How does an antibody grip a surface where positively charged side chains, small nonpolar groups and open backbone lie side by side? Each polar group that gives up water needs a new partner, and each nonpolar patch needs a close fit. This is the problem posed by our target, a DUF7540 domain-containing protein, possibly a single domain of it.

Target sequence: MAKTIYRREKLEQELGHVGAQNFMSRQVERAVNSPRCSKVCRVWHRDGDKRVLDEVIISGQANYQL

Starting antibody Fv: VH: QVQLVQSGAEVKKPGASVKVSCKASGYTFTDSYMHWVRQAPGQGLEWMGRIDAEDGETKYAPRLQDRVTMTRDTSTSTVYMELSSLRSEDTAVYYCARQDEDNAYGMDVWGQGTTVTVSS VL: DVVMTQSPLSLPVTLGQPASISCKSSQSDDLEYEILSLNWFQQRPGQSPRRLIYKVSKRSSGVPDRFSGSGSGTDFTLKISRVEAEDVGVYYCMQRDDDSDTFGQGTRLEIK

Modelled complex:
């Protein structure tokens, strides 16, 4: 059982806003194409009328790192 | 040819335990998870849990975790499921099923099933 | 807790006609799921279940091409393009979530 959690705020500290979004998108794309990924979960909260992505959680045996 | 062969039917009284075996052949036993799924008469499929054949790590369905134990013996390529404190509602056909070796999805090979009857 | 809901629960079909079975996973407002480990099983009368479809749309070896799976996110469909007598049985969807598996309640396919 494996989970990989990408937290937006932590990634923004290292990569900036655009960098964090691009990194998380790449990890999701790699995960959905992996034979061992079972699920992707996006954790949101609301900020007024907008949703803000807080975390991306990838379930399966794939381990994706910076 | 991948094959899962289970032990024979069991008749038990309430309060007893049952241990069902599942012998695997035709693949590398330690490369897969083994799942247990049961089906009460006229009912659907209920996942009970799984065991990693490599290291013996288990995950059980929350409803059963107090009563189910899964073990394996790598020397005989066999998985065991033991269910304790049996009740009449545990009457079911019990299946073992291999998790797909080539990808991490679903249960690609199933055993023939073992009927467990719990009656007073 | 994940709940898998199938519809219809009973599906009478005329031989040679198409059949369609829906499977939906529960979802919450704060969590958006993209389920990749969605499987379909067939259980013929008196037999063990048999996997038909894995990873949403991939047919298992030996499964006729009249069976197809589709869907994304939390909504999925199994289709049989032309139902044959041997297709009688109960069909289950299943989702794998963090090494836990959840079956739908089943759809009984019958020939009318």
């Amino acid at each position: 059982m494996a989970k990989t959690i990408y937290r937006r705020e932590k990634l923004e500290q290292e990569l900036g806003h655009v960098g964090a979004q691009n990194f998380m998108s790449r990890q999701v794309e790699r995960a959905v194409n992996s034979p061992r990924c079972s699920k992707v979960c996006r954790v949101w909260h609301r900020d007024g009328d907008k949703r803000v992505l807080d975390e991306v959680i990838i379930s399966g045996q794939a381990n994706y790192q910076l | 040819q991948v094959q899962l062969v289970q032990s024979g039917a069991e008749v038990k009284k309430p309060g007893a335990s049952v241990k069902v075996s599942c012998k695997a052949s035709g693949y590398t036993f330690t490369d897969s998870y083994m799942h247990w799924v049961r089906q009460a008469p006229g009912q659907g499929l209920e996942w009970m849990g799984r065991i990693d054949a490599e290291d013996g790590e288990t995950k059980y369905a929350p409803r059963l975790q107090d009563r189910v134990t899964m073990t394996r013996d790598t020397s005989t390529s066999t998985v065991y499921m033991e269910l304790s404190s049996l009740r009449s509602e545990d009457t079911a056909v019990y299946y073992c099923a291999r998790q797909d070796e080539d990808n991490a999805y679903g249960m690609d090979v199933w055993g023939q099933g073992t009927t467990v009857t719990v009656s007073s | 807790d994940v709940v898998m809901t199938q519809s219809p629960l009973s599906l009478p079909v005329t031989l040679g006609q198409p059949a369609s079975i829906s499977c939906k996973s529960s979802q919450s407002d704060d969590l958006e799921y993209e389920i990749l480990s969605l499987n379909w099983f067939q259980q013929r009368p008196g037999q063990s279940p048999r996997r038909l479809i894995y990873k949403v749309s991939k047919r298992s070896s030996g499964v006729p091409d009249r069976f197809s799976g589709s869907g994304s996110g939390t909504d999925f469909t199994l289709k049989i393009s032309r139902v044959e007598a041997e297709d009688v049985g109960v069909y289950y969807c299943m989702q794998r979530d963090d090494d836990s598996d959840t079956f739908g309640q089943g759809t009984r396919l019958e020939i009318k």

Every structure and binding outcome here comes from computation rather than experiment. HC and LC mark the binder's heavy and light chains, and residues without either label belong to the target. Numbering is sequential along each chain, not by an antibody scheme.

The starting design is our first lead. Its CDR-L1 loop pairs backbone to backbone with target S38, V40, R42 and W44, CDR-H3 meets the loop from S34 to C37, and the acidic CDR-L3 reaches M1, K3 and K39. Each mutant is built on the current lead and compared with it, and only improvements carry forward.

## Mutant 1: LC position 97

Were the binder to take on LC D97→T, the predicted result would be weaker binding. This CDR-L3 aspartate forms a salt bridge with target K39, which neutral threonine cannot do. The mutant has no reliable modelled pose, so blaming the lost charge is an inference.

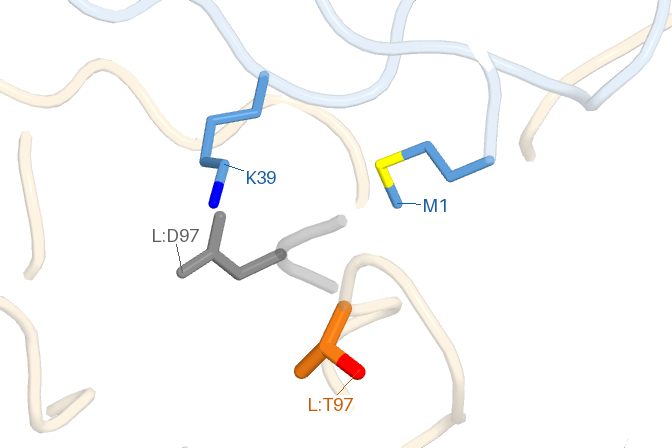
LC D97→T near target M1 and K39, with the old side chain gray, the new one orange and target residues blue. Throughout, dashed lines are the polar contacts of just the one model drawn; the text goes by what most predictions agree on, which may be fewer bonds.

## Mutant 2: HC position 50

The HC R50→G mutant is expected to bind about as well as the current lead, and is not kept. Neither residue makes steady target contact from this CDR-H2 position. Elsewhere, LC K55 gains a hydrogen bond to the S34 backbone while LC D99 loses its bond to M1, perhaps an even trade.

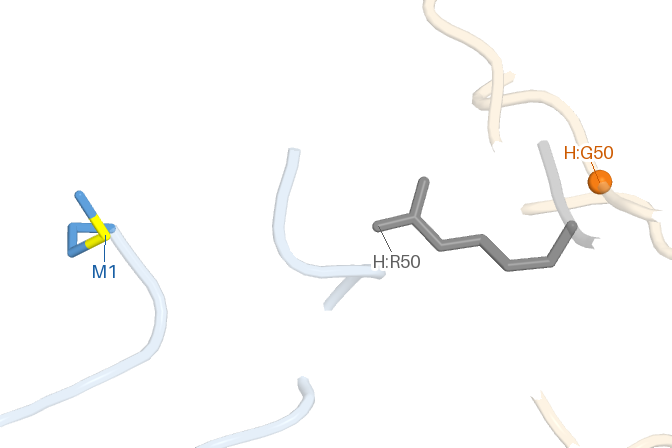
HC R50→G, shown with target M1.

## Mutant 3: LC positions 32, 37 and 99

For LC E32→D, LC S37→R and LC D99→A together, the computed verdict is strongly destabilizing for binding. In the lead, LC E32 contacts R42, W44 and R51, LC S37 sits against S38, and LC D99 bonds to the M1 backbone. A shorter acid may fall short, arginine may crowd the paired backbones, and alanine has no polar side chain. Without a dependable pose, all of this is conjecture.

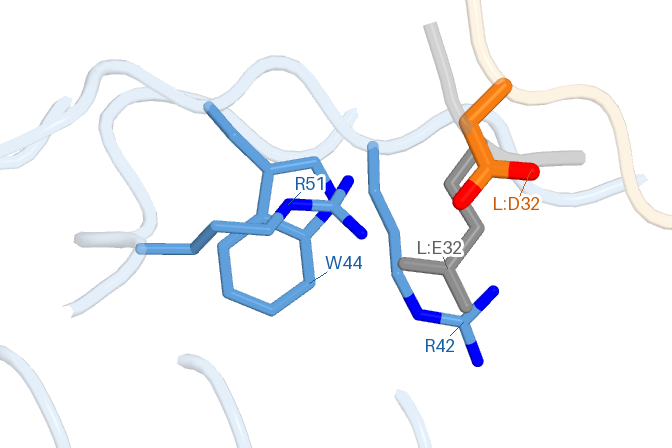
LC E32→D beside target R42, W44 and R51.

## Mutant 4: CDR-H3, L1 and L3

Combining HC D102→W, LC E34→M and LC D99→Y is a predicted loss for binding. Beforehand, HC D102 only grazes P35, LC E34 pairs with the V40 backbone, and LC D99 contacts M1. The new contacts are uncertain. Removing acids near a basic surface may hurt, but no single swap can be blamed.

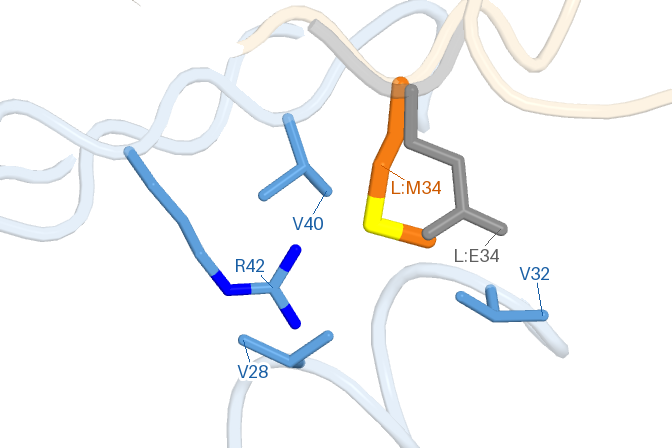
LC E34→M with target V28, V32, V40 and R42.

## Mutant 5: CDR-H3 and L1

As far as modelled binding goes, HC A104→N with LC D30→V and LC L36→N is detrimental. In the lead, HC A104 rests on R36, LC D30 pairs with the W44 backbone, and LC L36 nestles against V32, C37 and S38. Polar asparagine plausibly suits these packing sites poorly, although the mutant cannot be placed with confidence.

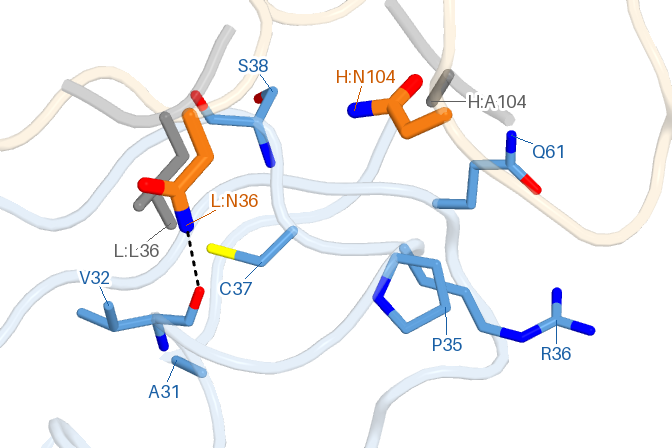
LC L36→N and HC A104→N around target V32, R36, C37 and S38.

## Mutant 6: LC position 32

Were the lead to adopt LC E32→F, we would expect binding to weaken. The glutamate forms a salt bridge with R51 and a hydrogen bond with W44. A phenyl ring can supply neither, a reasonable explanation even though no trustworthy pose emerges.

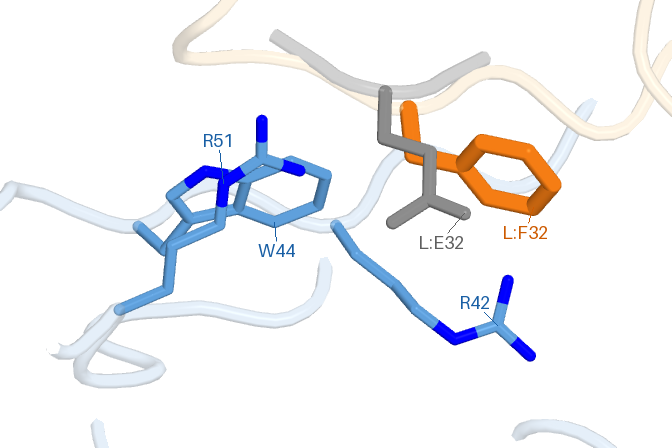
LC E32→F beside target R42, W44 and R51.

## Mutant 7: CDR-H1, H3 and L1

The mutant carrying HC Y33→W, HC Y105→I and LC E34→F is predicted to bind less avidly than the current lead. Originally, HC Y33 brushes Q61, HC Y105 lies on P35 and bonds to the S34 and C37 backbone, and LC E34 pairs with V40. Losing the HC Y105 hydroxyl or the LC E34 charge could matter, but the new arrangement is unresolved.

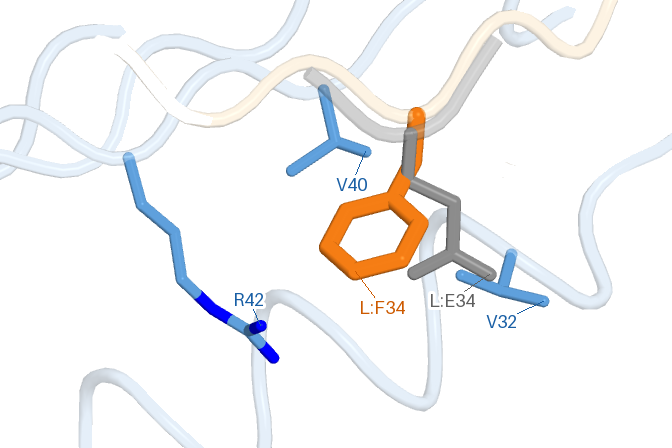
LC E34→F with target V32, V40 and R42.

## Mutant 8: HC position 104

For HC A104→L, the computed verdict is strongly stabilizing for binding, and this mutant becomes the current lead. Alanine packs only against R36, whereas leucine covers P35 as well. Burying more nonpolar surface between CDR-H3 and this loop apparently outweighs the costs: HC Y105 gives up its P35 packing and C37 hydrogen bond, and LC S37 loses a hydrogen bond to S38.

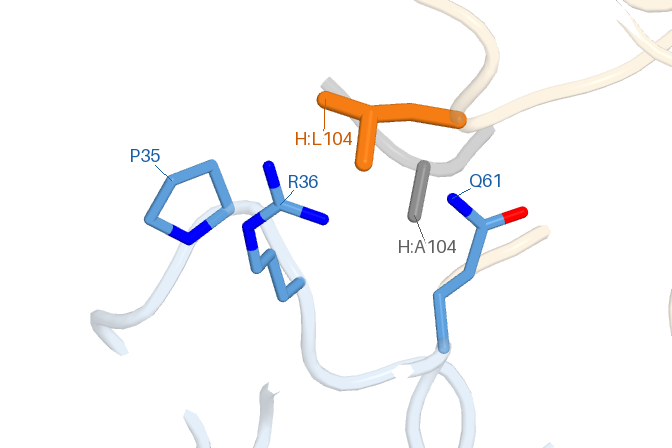
HC A104→L with target P35, R36 and Q61.

## Mutant 9: HC position 102

HC D102→R is a predicted loss for binding. The aspartate has no lasting target contact, and arginine merely skims P35, R36 and Y64. Neighbouring HC N103 and HC L104 actually gain contacts, so the contacts do not explain the result.

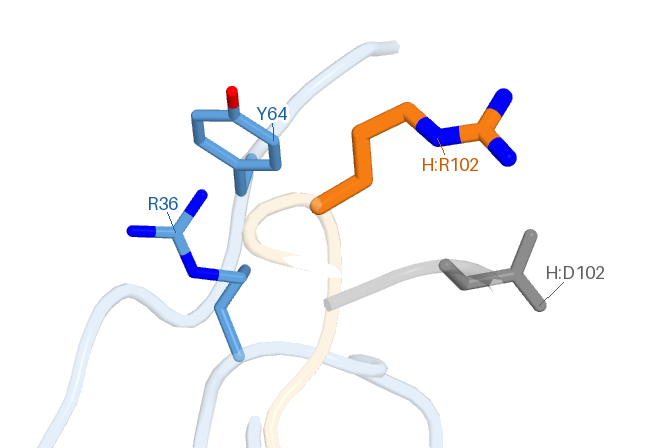
HC D102→R near target R36 and Y64, with the old binder laid onto the new pose.

## Mutant 10: CDR-H3 and L1

As far as predicted binding goes, HC E101→K with HC D102→R and LC Y33→W is beneficial, and all three join HC L104 in the current lead. Tyrosine at LC 33 packs against K39 and C41, and the larger tryptophan also reaches V40 and I57. The HC positions, previously without steady contact, now use their backbones to bond to the target, HC K101 with Q61 and HC R102 with R36.

HC N103 and HC L104 also gain contacts, while LC D30, LC L31 and LC E32 lose some along R42 to W44. Tryptophan's broader packing is an attractive explanation, but it is not tested alone. Since HC D102→R by itself is unfavorable, the gain seems to need at least one companion swap.

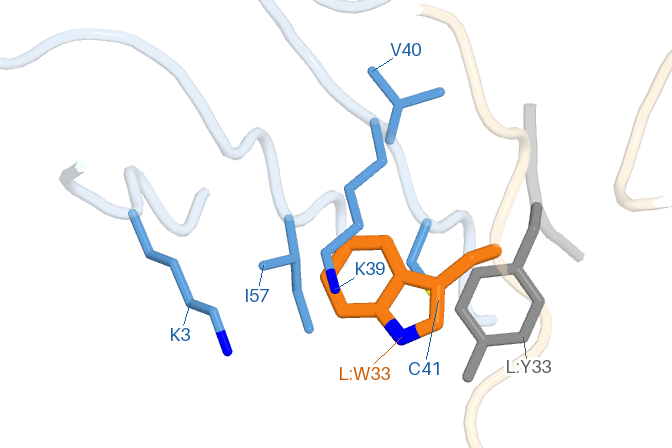
LC Y33→W among target K3, K39, V40, C41 and I57.

## Mutant 11: LC position 96

Were the binder to take on LC R96→I, modelled binding would weaken. Both residues hardly reach S38, so the effect is probably indirect. LC W33 loses its packing on V40 and I57, and LC Q27 its hydrogen bond to K39. New bonds from LC D29 and LC D30 apparently fail to compensate.

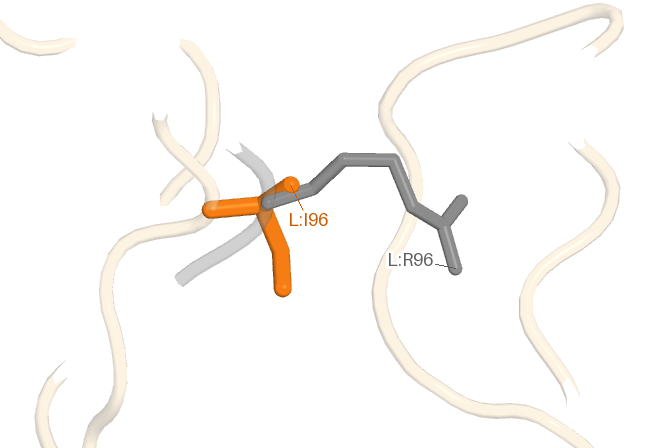
LC R96→I, with no target residue close enough to draw.

## Mutant 12: CDR-H3 and L3

The mutant with HC L104→A, HC Y105→G and LC R96→K is expected to bind far less avidly than the current lead. Alanine keeps the backbone bond to P35 and packing on R36 and S38, but loses leucine's reach to M1, C37 and Q61. Glycine gives up tyrosine's P35 contact, LC 96 stays marginal, and LC W33 again leaves V40 and I57. Lost packing is a likely cause, consistent with mutant 8.

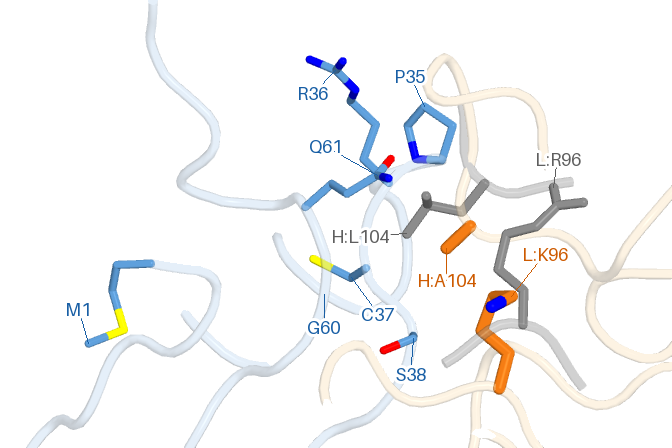
HC L104→A and LC R96→K with target M1, P35 to S38, G60 and Q61.

## Mutant 13: LC position 60

For LC S60→A, the predicted verdict is destabilizing for binding. This CDR-L2 position has no steady target contact with or without its hydroxyl, so the contacts offer no explanation.

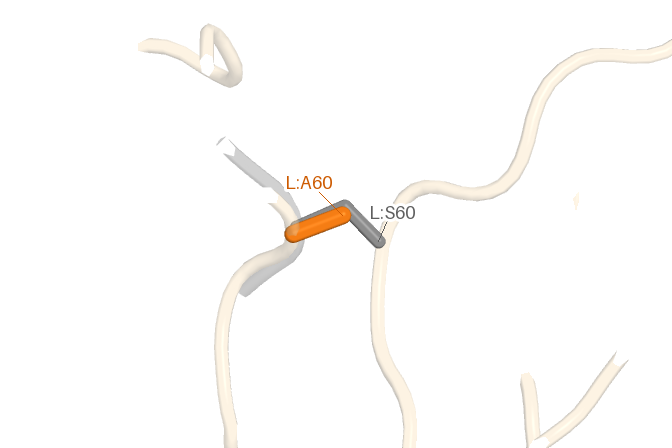
LC S60→A, with no target residue near enough to show.

## Mutant 14: LC position 34

LC E34→Y is a large loss for computed binding. The backbone bond to V40 survives, but glutamate's V40 packing and R42 salt bridge give way to a hydrogen bond and packing with R42. LC W33 also loses V40 and I57. Both charge and fit may matter here, since a new salt bridge from LC E32 to R42 does not rescue the mutant.

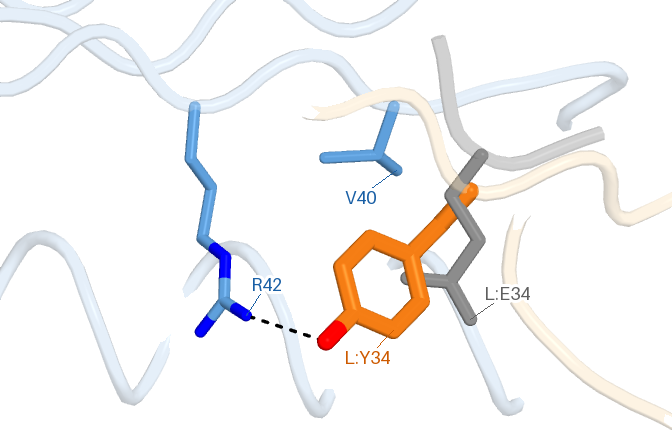
LC E34→Y beside target V40 and R42.

## Mutant 15: CDR-L1, L2 and L3

As far as predicted binding goes, LC L36→H with LC K55→H and LC D97→K is severely detrimental. In the lead, LC L36 packs against V32 and C37 to K39, LC K55 bonds to the backbone from V32 to S34, and LC D97 pairs with K39. No reliable pose emerges, but the histidines may fit poorly and the new lysine may repel K39.

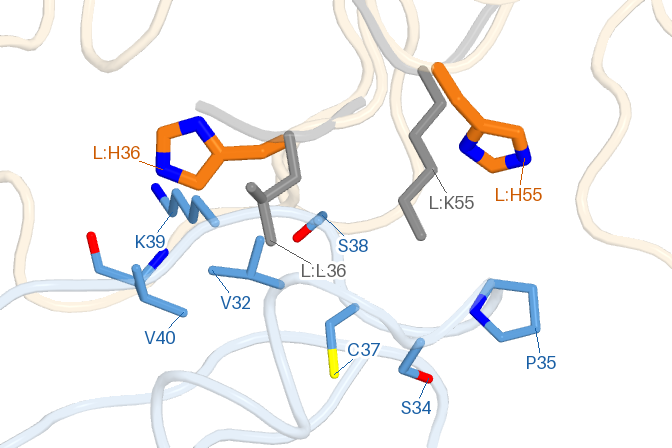
LC L36→H and LC K55→H near target V32, S34 and C37 to V40, with the mutant laid onto the earlier design's pose.

## Mutant 16: CDR-H3 and L1

Were the lead to adopt HC L104→Y, HC Y105→P and LC I35→L, we would expect a steep loss of binding. The original HC residues cover the target's P35 loop, and LC I35 leans on K39. Tyrosine may be too bulky, and proline may distort CDR-H3, but the pose is too uncertain to tell.

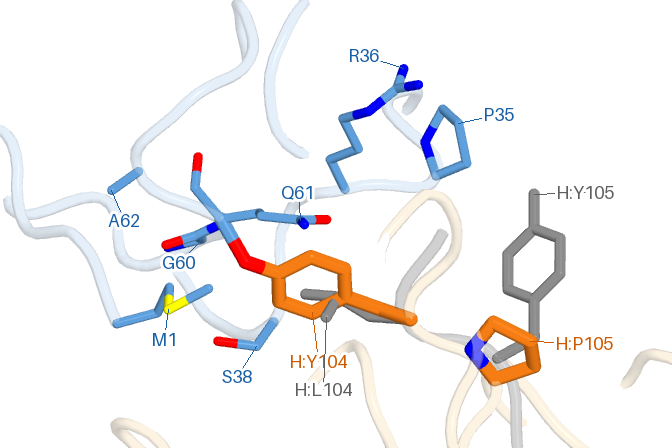
HC L104→Y and HC Y105→P near target M1, P35, R36, S38 and Q61.

## Mutant 17: HC position 100

The HC D100→S mutant is predicted to bind less avidly than the current lead. Neither side chain holds the target steadily. Elsewhere, HC L104 gains packing on G60 and LC Q27 loses its bond to K39. The aspartate may help shape CDR-H3, but the contacts leave the cause open.

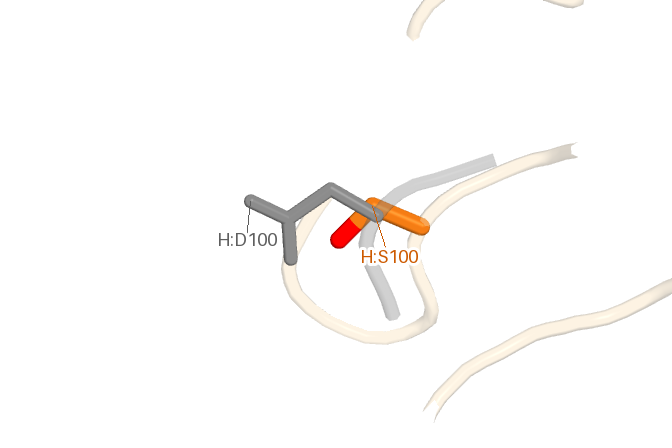
HC D100→S, with no target residue within drawing distance.

## Mutant 18: LC position 31

For LC L31→V, the computed verdict is strongly destabilizing for binding. Leucine packs against C41, while the shorter, branched valine only grazes C41 and R42. CDR-L1 seems to resettle: LC D30 and LC E32 gain hydrogen bonds, but LC W33 loses V40 and I57, and LC Q27 loses K39.

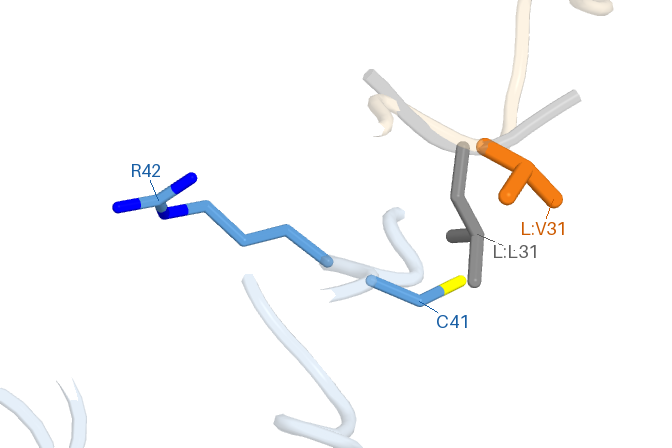
LC L31→V beside target C41 and R42, with the old binder laid onto the new pose.

## What this target wants

The best design is mutant 10, carrying HC E101→K, HC D102→R, HC A104→L and LC Y33→W. Its interface is confidently modelled, and it is predicted to bind far better than the start.

Final sequence: VH: QVQLVQSGAEVKKPGASVKVSCKASGYTFTDSYMHWVRQAPGQGLEWMGRIDAEDGETKYAPRLQDRVTMTRDTSTSTVYMELSSLRSEDTAVYYCARQDKRNLYGMDVWGQGTTVTVSS VL: DVVMTQSPLSLPVTLGQPASISCKSSQSDDLEWEILSLNWFQQRPGQSPRRLIYKVSKRSSGVPDRFSGSGSGTDFTLKISRVEAEDVGVYYCMQRDDDSDTFGQGTRLEIK

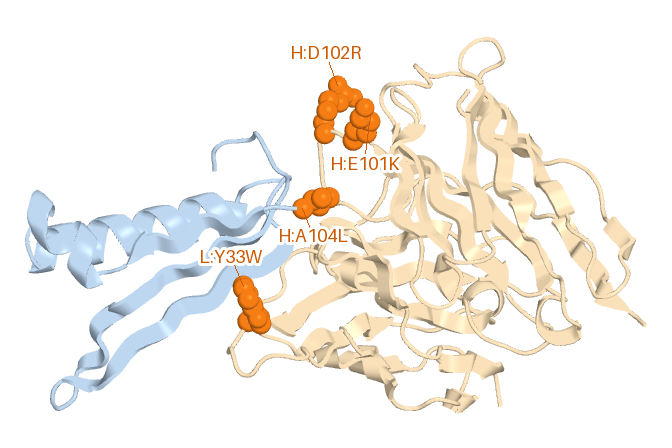
The final complex, with the target pale blue, the binder pale orange and side chains that differ from the start as orange spheres.

The predictions favor a CDR-L1 that pairs with the backbone of S38 and V40 and surrounds that pairing with nonpolar side chains: LC L31 on C41, LC L36 on V32 and C37, and LC W33 reaching V40 and I57. Several weaker mutants lose that tryptophan packing despite gaining bonds farther along the strand. On the target's P35 loop they favor leucine at HC 104, the clearest single gain, with HC Y105 alongside.

They also favor well-placed acids, LC E34 facing R42 and LC D97 facing K39. They argue against removing those charges, shortening LC L31 or HC L104, and, less certainly, making LC L36 polar. Residues with little or no target contact also deserve caution, since swaps at LC S60, LC R96 and HC D100 each weaken predicted binding.